Scientist: The target is a CARD domain-containing protein from Patella caerulea, possibly just one domain of it: MAQNRMSQSDYERIRTNYLYLIENLQAKNITGHLFQYGVIDHDDLEEINLREENKGRKAGVEILITKLRWCAGDSFNLFIKSLEEKGYHEVAQILKVSQYCLNIGYY

The starting binder is a nanobody, numbered sequentially rather than by an antibody scheme: EVQLVESGGGLVQTGGSLRLSCTASGSVSNFLLLGWYRQVPGTQYELVAGITSDGKPIYEDSVKGRFTISRDNAKNTLYLQMNSLKPEDTGMYYCAGVEKGADSMSWGQGTQVTVSS

Computed backbone of the complex, before any changes:
């Protein structure tokens, strides 16, 4: 049975920066790029944008992060690319470098 | 790479207070994000409080109103004032962040906070 979700290590980088993303990202700025790259489908794009419009920016980011959990393949790297192309360079940099902190304190 | 050294942890009763300090070998204002991460043994790290490049503080919901993050650029020091402590606040607290232009996060060695009931 195939798993159709983001890898644990990739999603962990998003999870550990959840608070930062909530405060520093506007999801509707990147949903078009995510759709173009096939990370999300059109229904996802509409749901995210409407949630932001109806419940606010932070609610839009919350649903985006929830949906990214279920995005398989190269989705993390395409998320980073979308952030960079939309000018979220600091957000992209923080997410890219966070991948190395997963090994602190393991046995 | 910048070095981060924590202090101020300890054992305290429920309702007590602690102030954590993190001294940097370089400028604390040269970070995209600088903050405090907590790990309970056997668990993953979580950001408790941080300061973004524009100086904006961010907090985990469970600590809002009880914890205050601040920095003193003249002393190159980041602080976490922890009030109304609860047993759930127990953990190893790490000062950590992403310097502008860095290839990896900078991490301190950690300071233990233990809150007894």
């Amino acid at each position: 049975m195939a798993q159709n979700r983001m890898s644990q290590s990739d999603y962990e980088r998003i999870r550990t920066n959840y608070l930062y993303l909530i405060e520093n990202l506007q999801a509707k700025n990147i949903t078009g790029h995510l759709f173009q790259y096939g990370v999300i489908d059109h229904d996802d794009l509409e749901e995210i944008n409407l949630r932001e419009e109806n419940k606010g920016r932070k609610a839009g980011v919350e649903i985006l992060i929830t949906k990214l959990r279920w995005c398989a393949g190269d989705s993390f790297n395409l998320f980073i690319k979308s952030l960079e192309e939309k000018g979220y360079h600091e957000v992209a940099q923080i997410l890219k470098v966070s991948q190395y902190c997963l090994n602190i304190g393991y046995y | 790479e910048v070095q981060l050294v924590e202090s101020g942890g300890g054992l305290v009763q429920t309702g007590g207070s602690l102030r954590l300090s993190c001294t940097a070998s370089g400028s604390v204002s040269n970070f995209l994000l600088l903050g405090w991460y907590r790990q309970v043994p056997g668990t993953q790290y979580e950001l408790v409080a941080g300061i973004t490049s524009d100086g904006k503080p961010i907090y985990e919901d469970s600590v809002k109103g009880r914890f205050t993050i601040s920095r003193d650029n003249a002393k190159n020091t980041l602080y976490l004032q922890m009030n109304s402590l609860k047993p759930e606040d127990t953990g190893m607290y790490y000062c950590a962040g992403v310097e502008k232009g860095a290839d990896s996060m900078s991490w301190g060695q950690g300071t233990q906070v233990t809150v007894s009931s």

Where does it sit?

Colleague: On a mostly helical surface that includes target residues R15 to E23 and E90 to S98. Both the nanobody's CDR loops and its framework take part. All structures and changes in binding here are computed, not measured. Each step is compared with the reference, the best design so far.

Scientist: What does A102T do in the binder's CDR3?

Colleague: Predicted binding is reduced. Threonine keeps alanine's backbone hydrogen bond to target Q93, and binder K56 gains one to the backbone of target E23, so the contacts don't explain the drop.

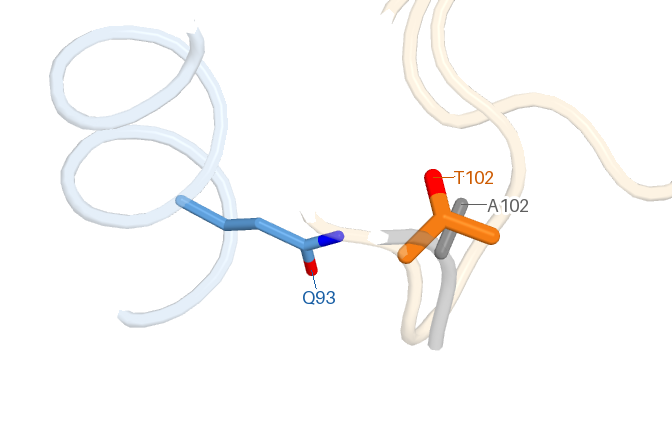
A102T beside target Q93, with the old side chain gray, the new one orange and target residues blue. Here and below, any dashes link polar atoms that lie close in one sampled model; a bond that most other predictions lack is treated as absent in the text.

Scientist: And D103E, next door?

Colleague: Predicted binding is essentially unchanged, so the reference stays. Both acids only graze target V97 and Y100, and the extra length finds no new partner.

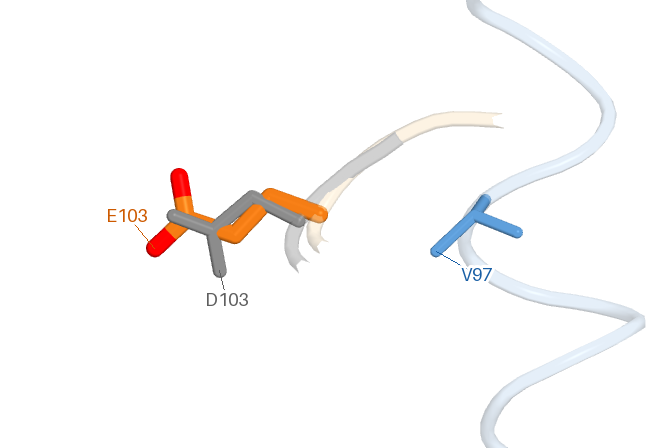
D103E shown with target V97.

Scientist: What about I58L in CDR2?

Colleague: It ranks about level and isn't kept. Isoleucine lies against target L19, Y20 and E23. Leucine, equally large but branched differently, gives up L19 and holds the other two, which apparently suffices.

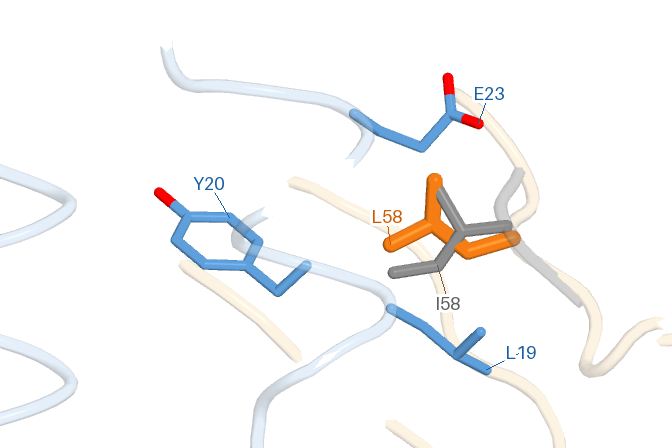
I58L with target L19, Y20 and E23.

Scientist: How does T52P, also in CDR2, fare?

Colleague: There is no real change in predicted binding, and threonine stays. Proline rests on target Y20 as threonine does. Binder K56 loses its salt bridge to target E23, suggesting that this pairing is dispensable.

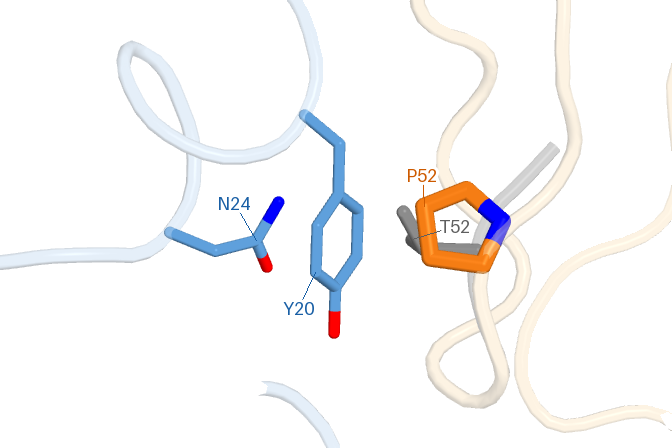
T52P near target Y20 and N24.

Scientist: What happens with L33W in CDR1?

Colleague: It ranks far lower. Leucine sits against target Y20, whereas tryptophan yields no reliable model of the complex. The big double ring may not fit, but there are no contacts to check.

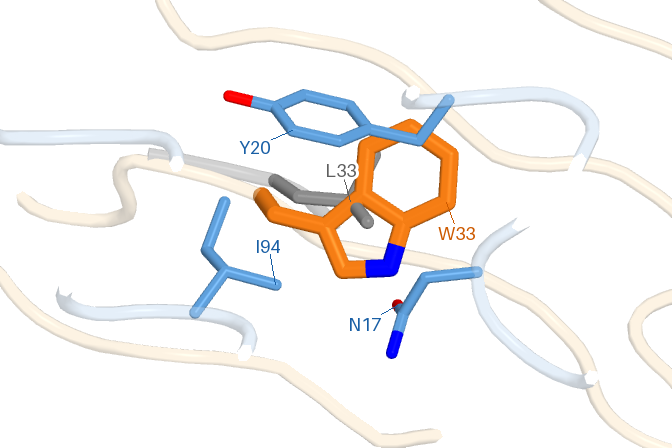
L33W among target N17, Y20 and I94.

Scientist: And L33Y?

Colleague: Predicted binding is again greatly reduced. Leucine's contact with target Y20 gives way to an uncertain placement of the binder. Even a single rigid ring with a hydroxyl may be too much here.

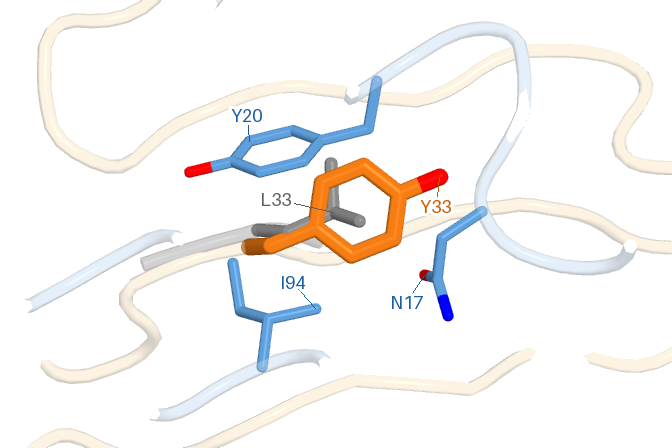
L33Y with target N17, Y20 and I94.

Scientist: Back in CDR2, what does I58R do?

Colleague: The design ranks much lower. Arginine might seem a partner for target E23, but no trustworthy complex emerges. Plausibly a long, charged side chain cannot replace isoleucine's nonpolar contact with target Y20 and its neighbors.

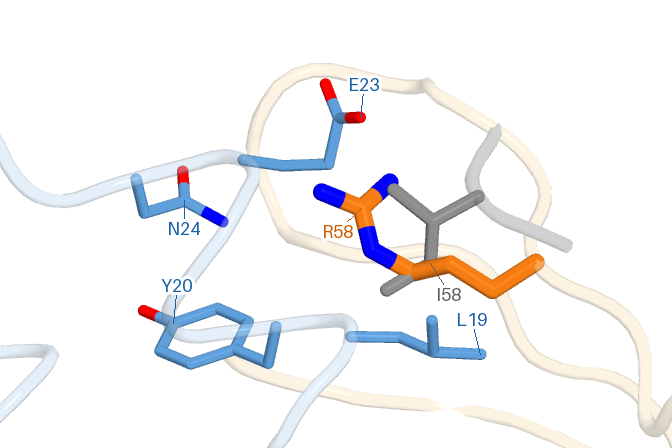
I58R beside target L19, Y20, E23 and N24.

Scientist: What about M105Q in CDR3?

Colleague: Predicted binding is improved, and this becomes the reference. Methionine touches target S98 and C101. Glutamine keeps S98, leaves C101 and hydrogen bonds to the backbone of target Q99. Its amide offers a hydrogen bond donor that methionine's side chain lacks, which may explain the gain.

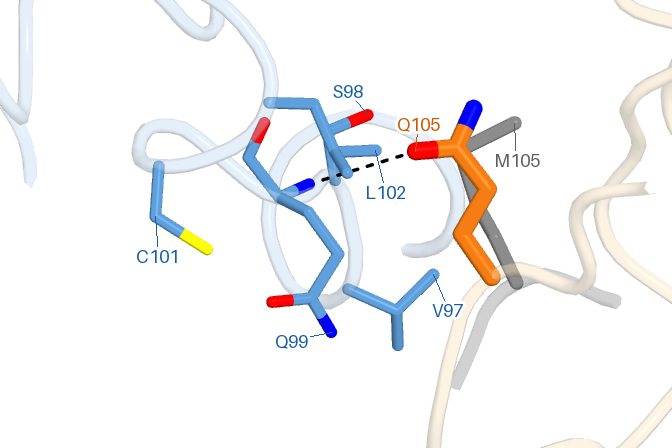
M105Q with target V97, S98, Q99, C101 and L102.

Scientist: Then S104Y, on top of that?

Colleague: It ranks higher and is carried forward. Serine skims target V97 and Q99, and tyrosine skims only V97. However, binder framework residue L47 gains a backbone-to-backbone hydrogen bond with target T16. The benefit may therefore be indirect, through how the nanobody is seated.

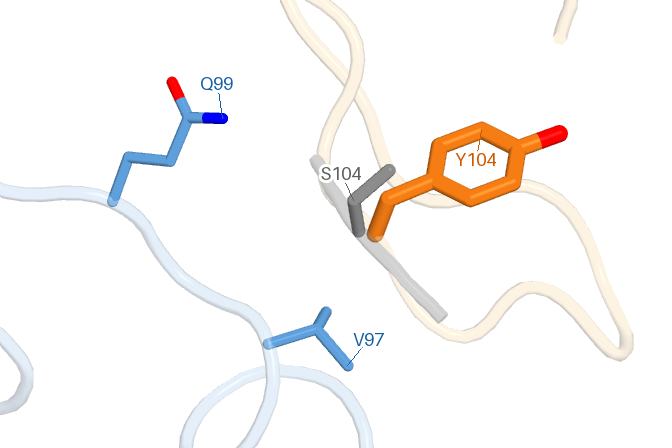
S104Y near target V97 and Q99.

Scientist: How does V98A in CDR3 compare?

Colleague: Predicted binding is sharply reduced. Valine nestles against target I94 and V97, while alanine just brushes V97. Binder L33 also loses target I94, and the hydrogen bonds from binder Y37 to target N17 and binder L47 to target T16 disappear. Removing two methyl groups seems to loosen much of the interface.

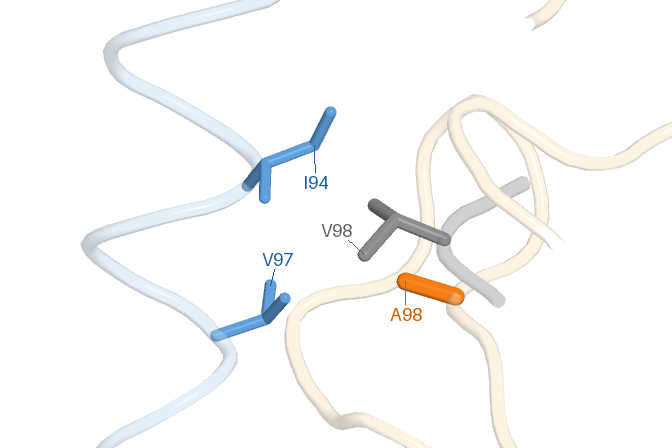
V98A with target I94 and V97.

Scientist: What if the binder's new tyrosine changes, with Y104E?

Colleague: That ranks lower. Glutamate trades tyrosine's faint touch on target V97 for fuller contact with target Y100. Meanwhile binder Y37 loses target T16 and N17, and binder L47 loses its backbone bond to T16. Those distant losses probably outweigh the local gain.

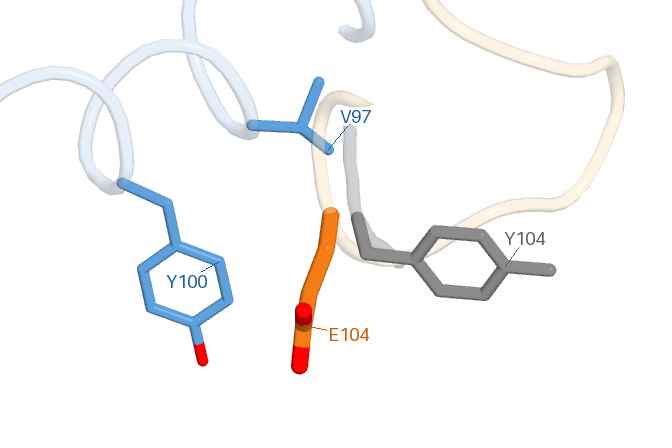
Y104E beside target V97 and Y100.

Scientist: And the uncharged Y104M?

Colleague: Predicted binding is reduced here too, so tyrosine stays. Methionine likewise leans on target Y100, while binder Y37 and L47 both lose their contacts with target T16. Charge alone is thus an unlikely explanation. Of the four residues tried, only tyrosine comes with the L47 backbone bond.

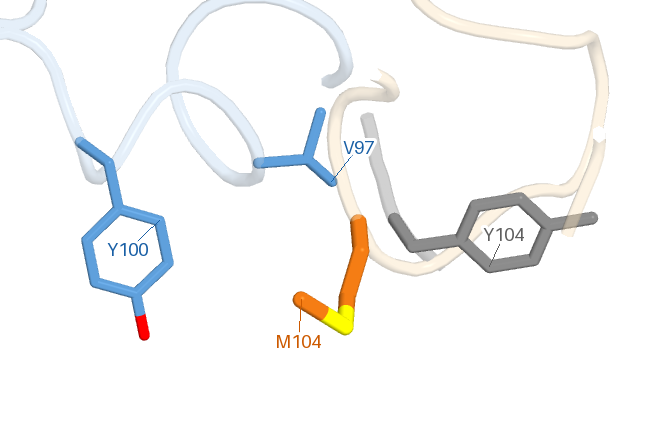
Y104M with target V97 and Y100.

Scientist: What does Y59I do in CDR2?

Colleague: It improves predicted binding and joins the reference. Tyrosine and isoleucine both make only glancing contact with target L19, and binder Q44 stops resting against target R15. Nothing in those contacts accounts for the gain.

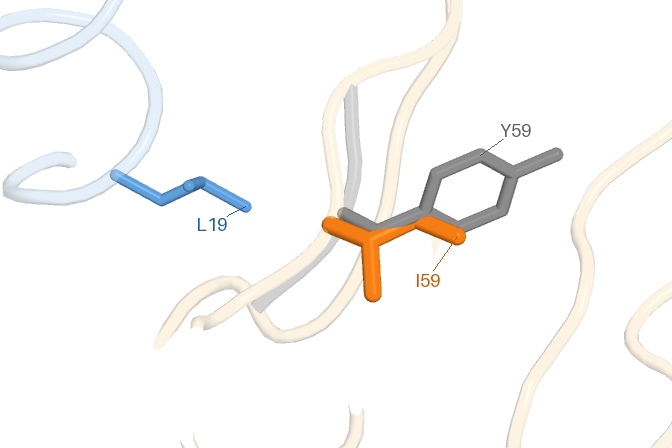
Y59I near target L19.

Scientist: How about L33F in CDR1?

Colleague: It ranks far below the reference. Leucine now bridges target Y20 and I94, but phenylalanine reaches only Y20. Binder Y37 and L47 lose their hydrogen bonds, and L47 loses Y20. New contacts from binder Q44, K56 and E60 don't compensate. All three aromatics fare badly, which points to ring size or shape rather than polarity.

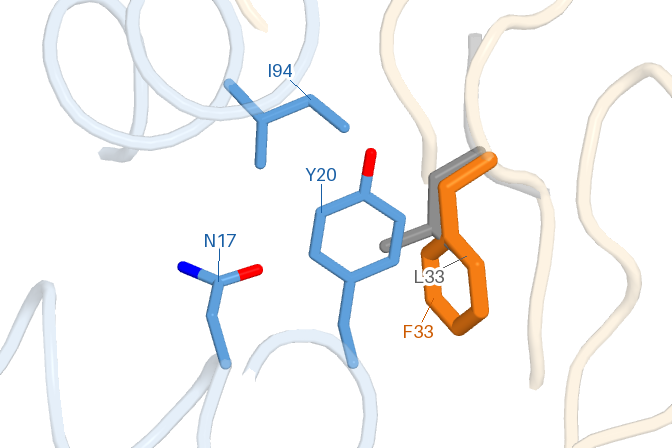
L33F among target N17, Y20 and I94.

Scientist: And S53N in CDR2?

Colleague: The edit reduces predicted binding. Asparagine hydrogen bonds to target E90 just as serine does, but the salt bridge from binder K56 to target E23 goes. T52P loses that bridge without penalty, so the cause is unclear. The larger amide may simply fit less well.

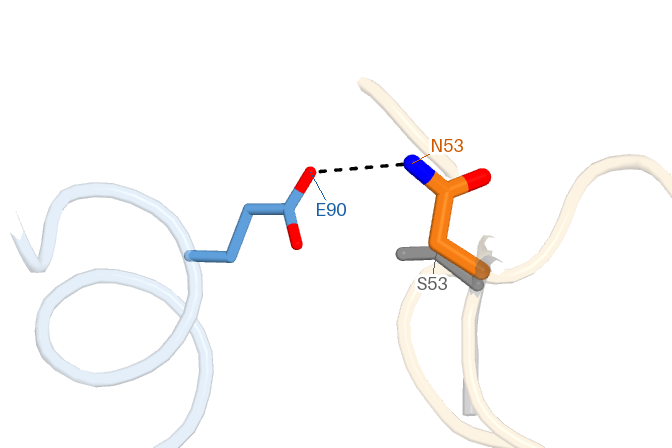
S53N with target E90.

Scientist: What does I58T do in the same loop?

Colleague: Predicted binding is heavily reduced. The smaller, polar threonine keeps target L19 and E23 but loses Y20, and binder K56 swaps its salt bridge for a bond to E23's backbone. Since leucine keeps Y20 and ranks level without L19, covering that aromatic ring looks like this position's main job.

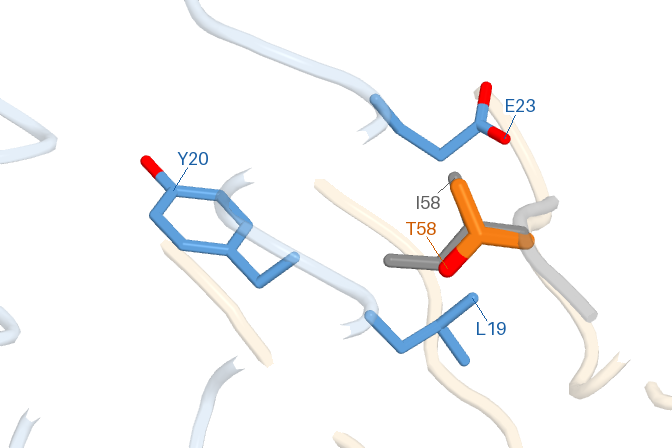
I58T beside target L19, Y20 and E23.

Scientist: What about L32P in CDR1?

Colleague: This one ranks much lower. Leucine spans target E90, Q93 and I94, and proline drops Q93. Binder L47 also leaves target L19 and Y20, and binder S53 loses its bond to E90, despite new contacts from binder Q44, E60 and V98. Proline is shorter and constrains the backbone, so it may reshape the loop and shift the binder.

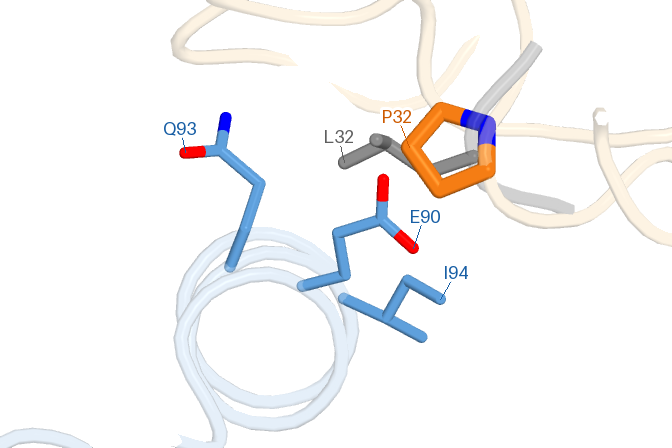
L32P with target E90, Q93 and I94.

Scientist: Which design comes out best overall?

Colleague: The one carrying Y59I+S104Y+M105Q. It ranks far higher than the start, with a confidently predicted interface. Its sequence is: EVQLVESGGGLVQTGGSLRLSCTASGSVSNFLLLGWYRQVPGTQYELVAGITSDGKPIIEDSVKGRFTISRDNAKNTLYLQMNSLKPEDTGMYYCAGVEKGADYQSWGQGTQVTVSS

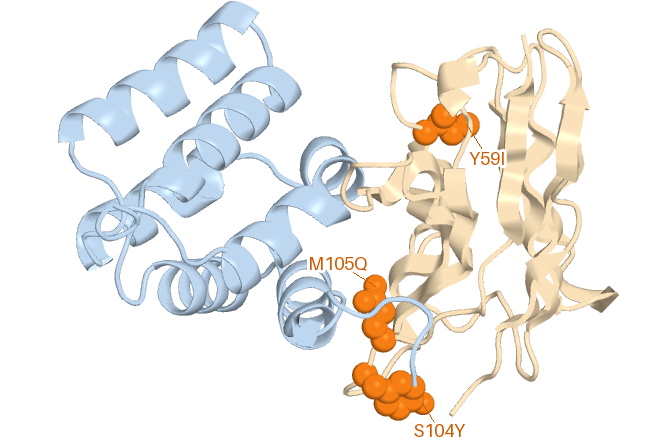
The whole final complex, with the target pale blue, the binder pale orange and side chains that differ from the start as orange spheres.

Scientist: So what does this target want from a binder?

Colleague: The predictions favor branched, nonpolar side chains over target Y20, I94 and V97. On the binder, that means leucine at 32 and 33, isoleucine or leucine at 58, and valine at 98. Around these, they favor serine over asparagine at 53, facing target E90, and alanine over threonine at 102. The framework contributes hydrogen bonds from binder Q44 and Y45 to target R15, L47 to T16, and Y37 to N17.

At the binder's edge, the predictions prefer isoleucine at 59, tyrosine at 104 and glutamine at 105, though the reasons are less certain. In the final model, Q105 rests against target V97 without its earlier hydrogen bond. Binder positions 52 and 103 tolerate the swaps tried.

The changes to avoid are aromatic rings at 33, arginine or threonine at 58, alanine at 98, proline at 32, and glutamate or methionine at 104.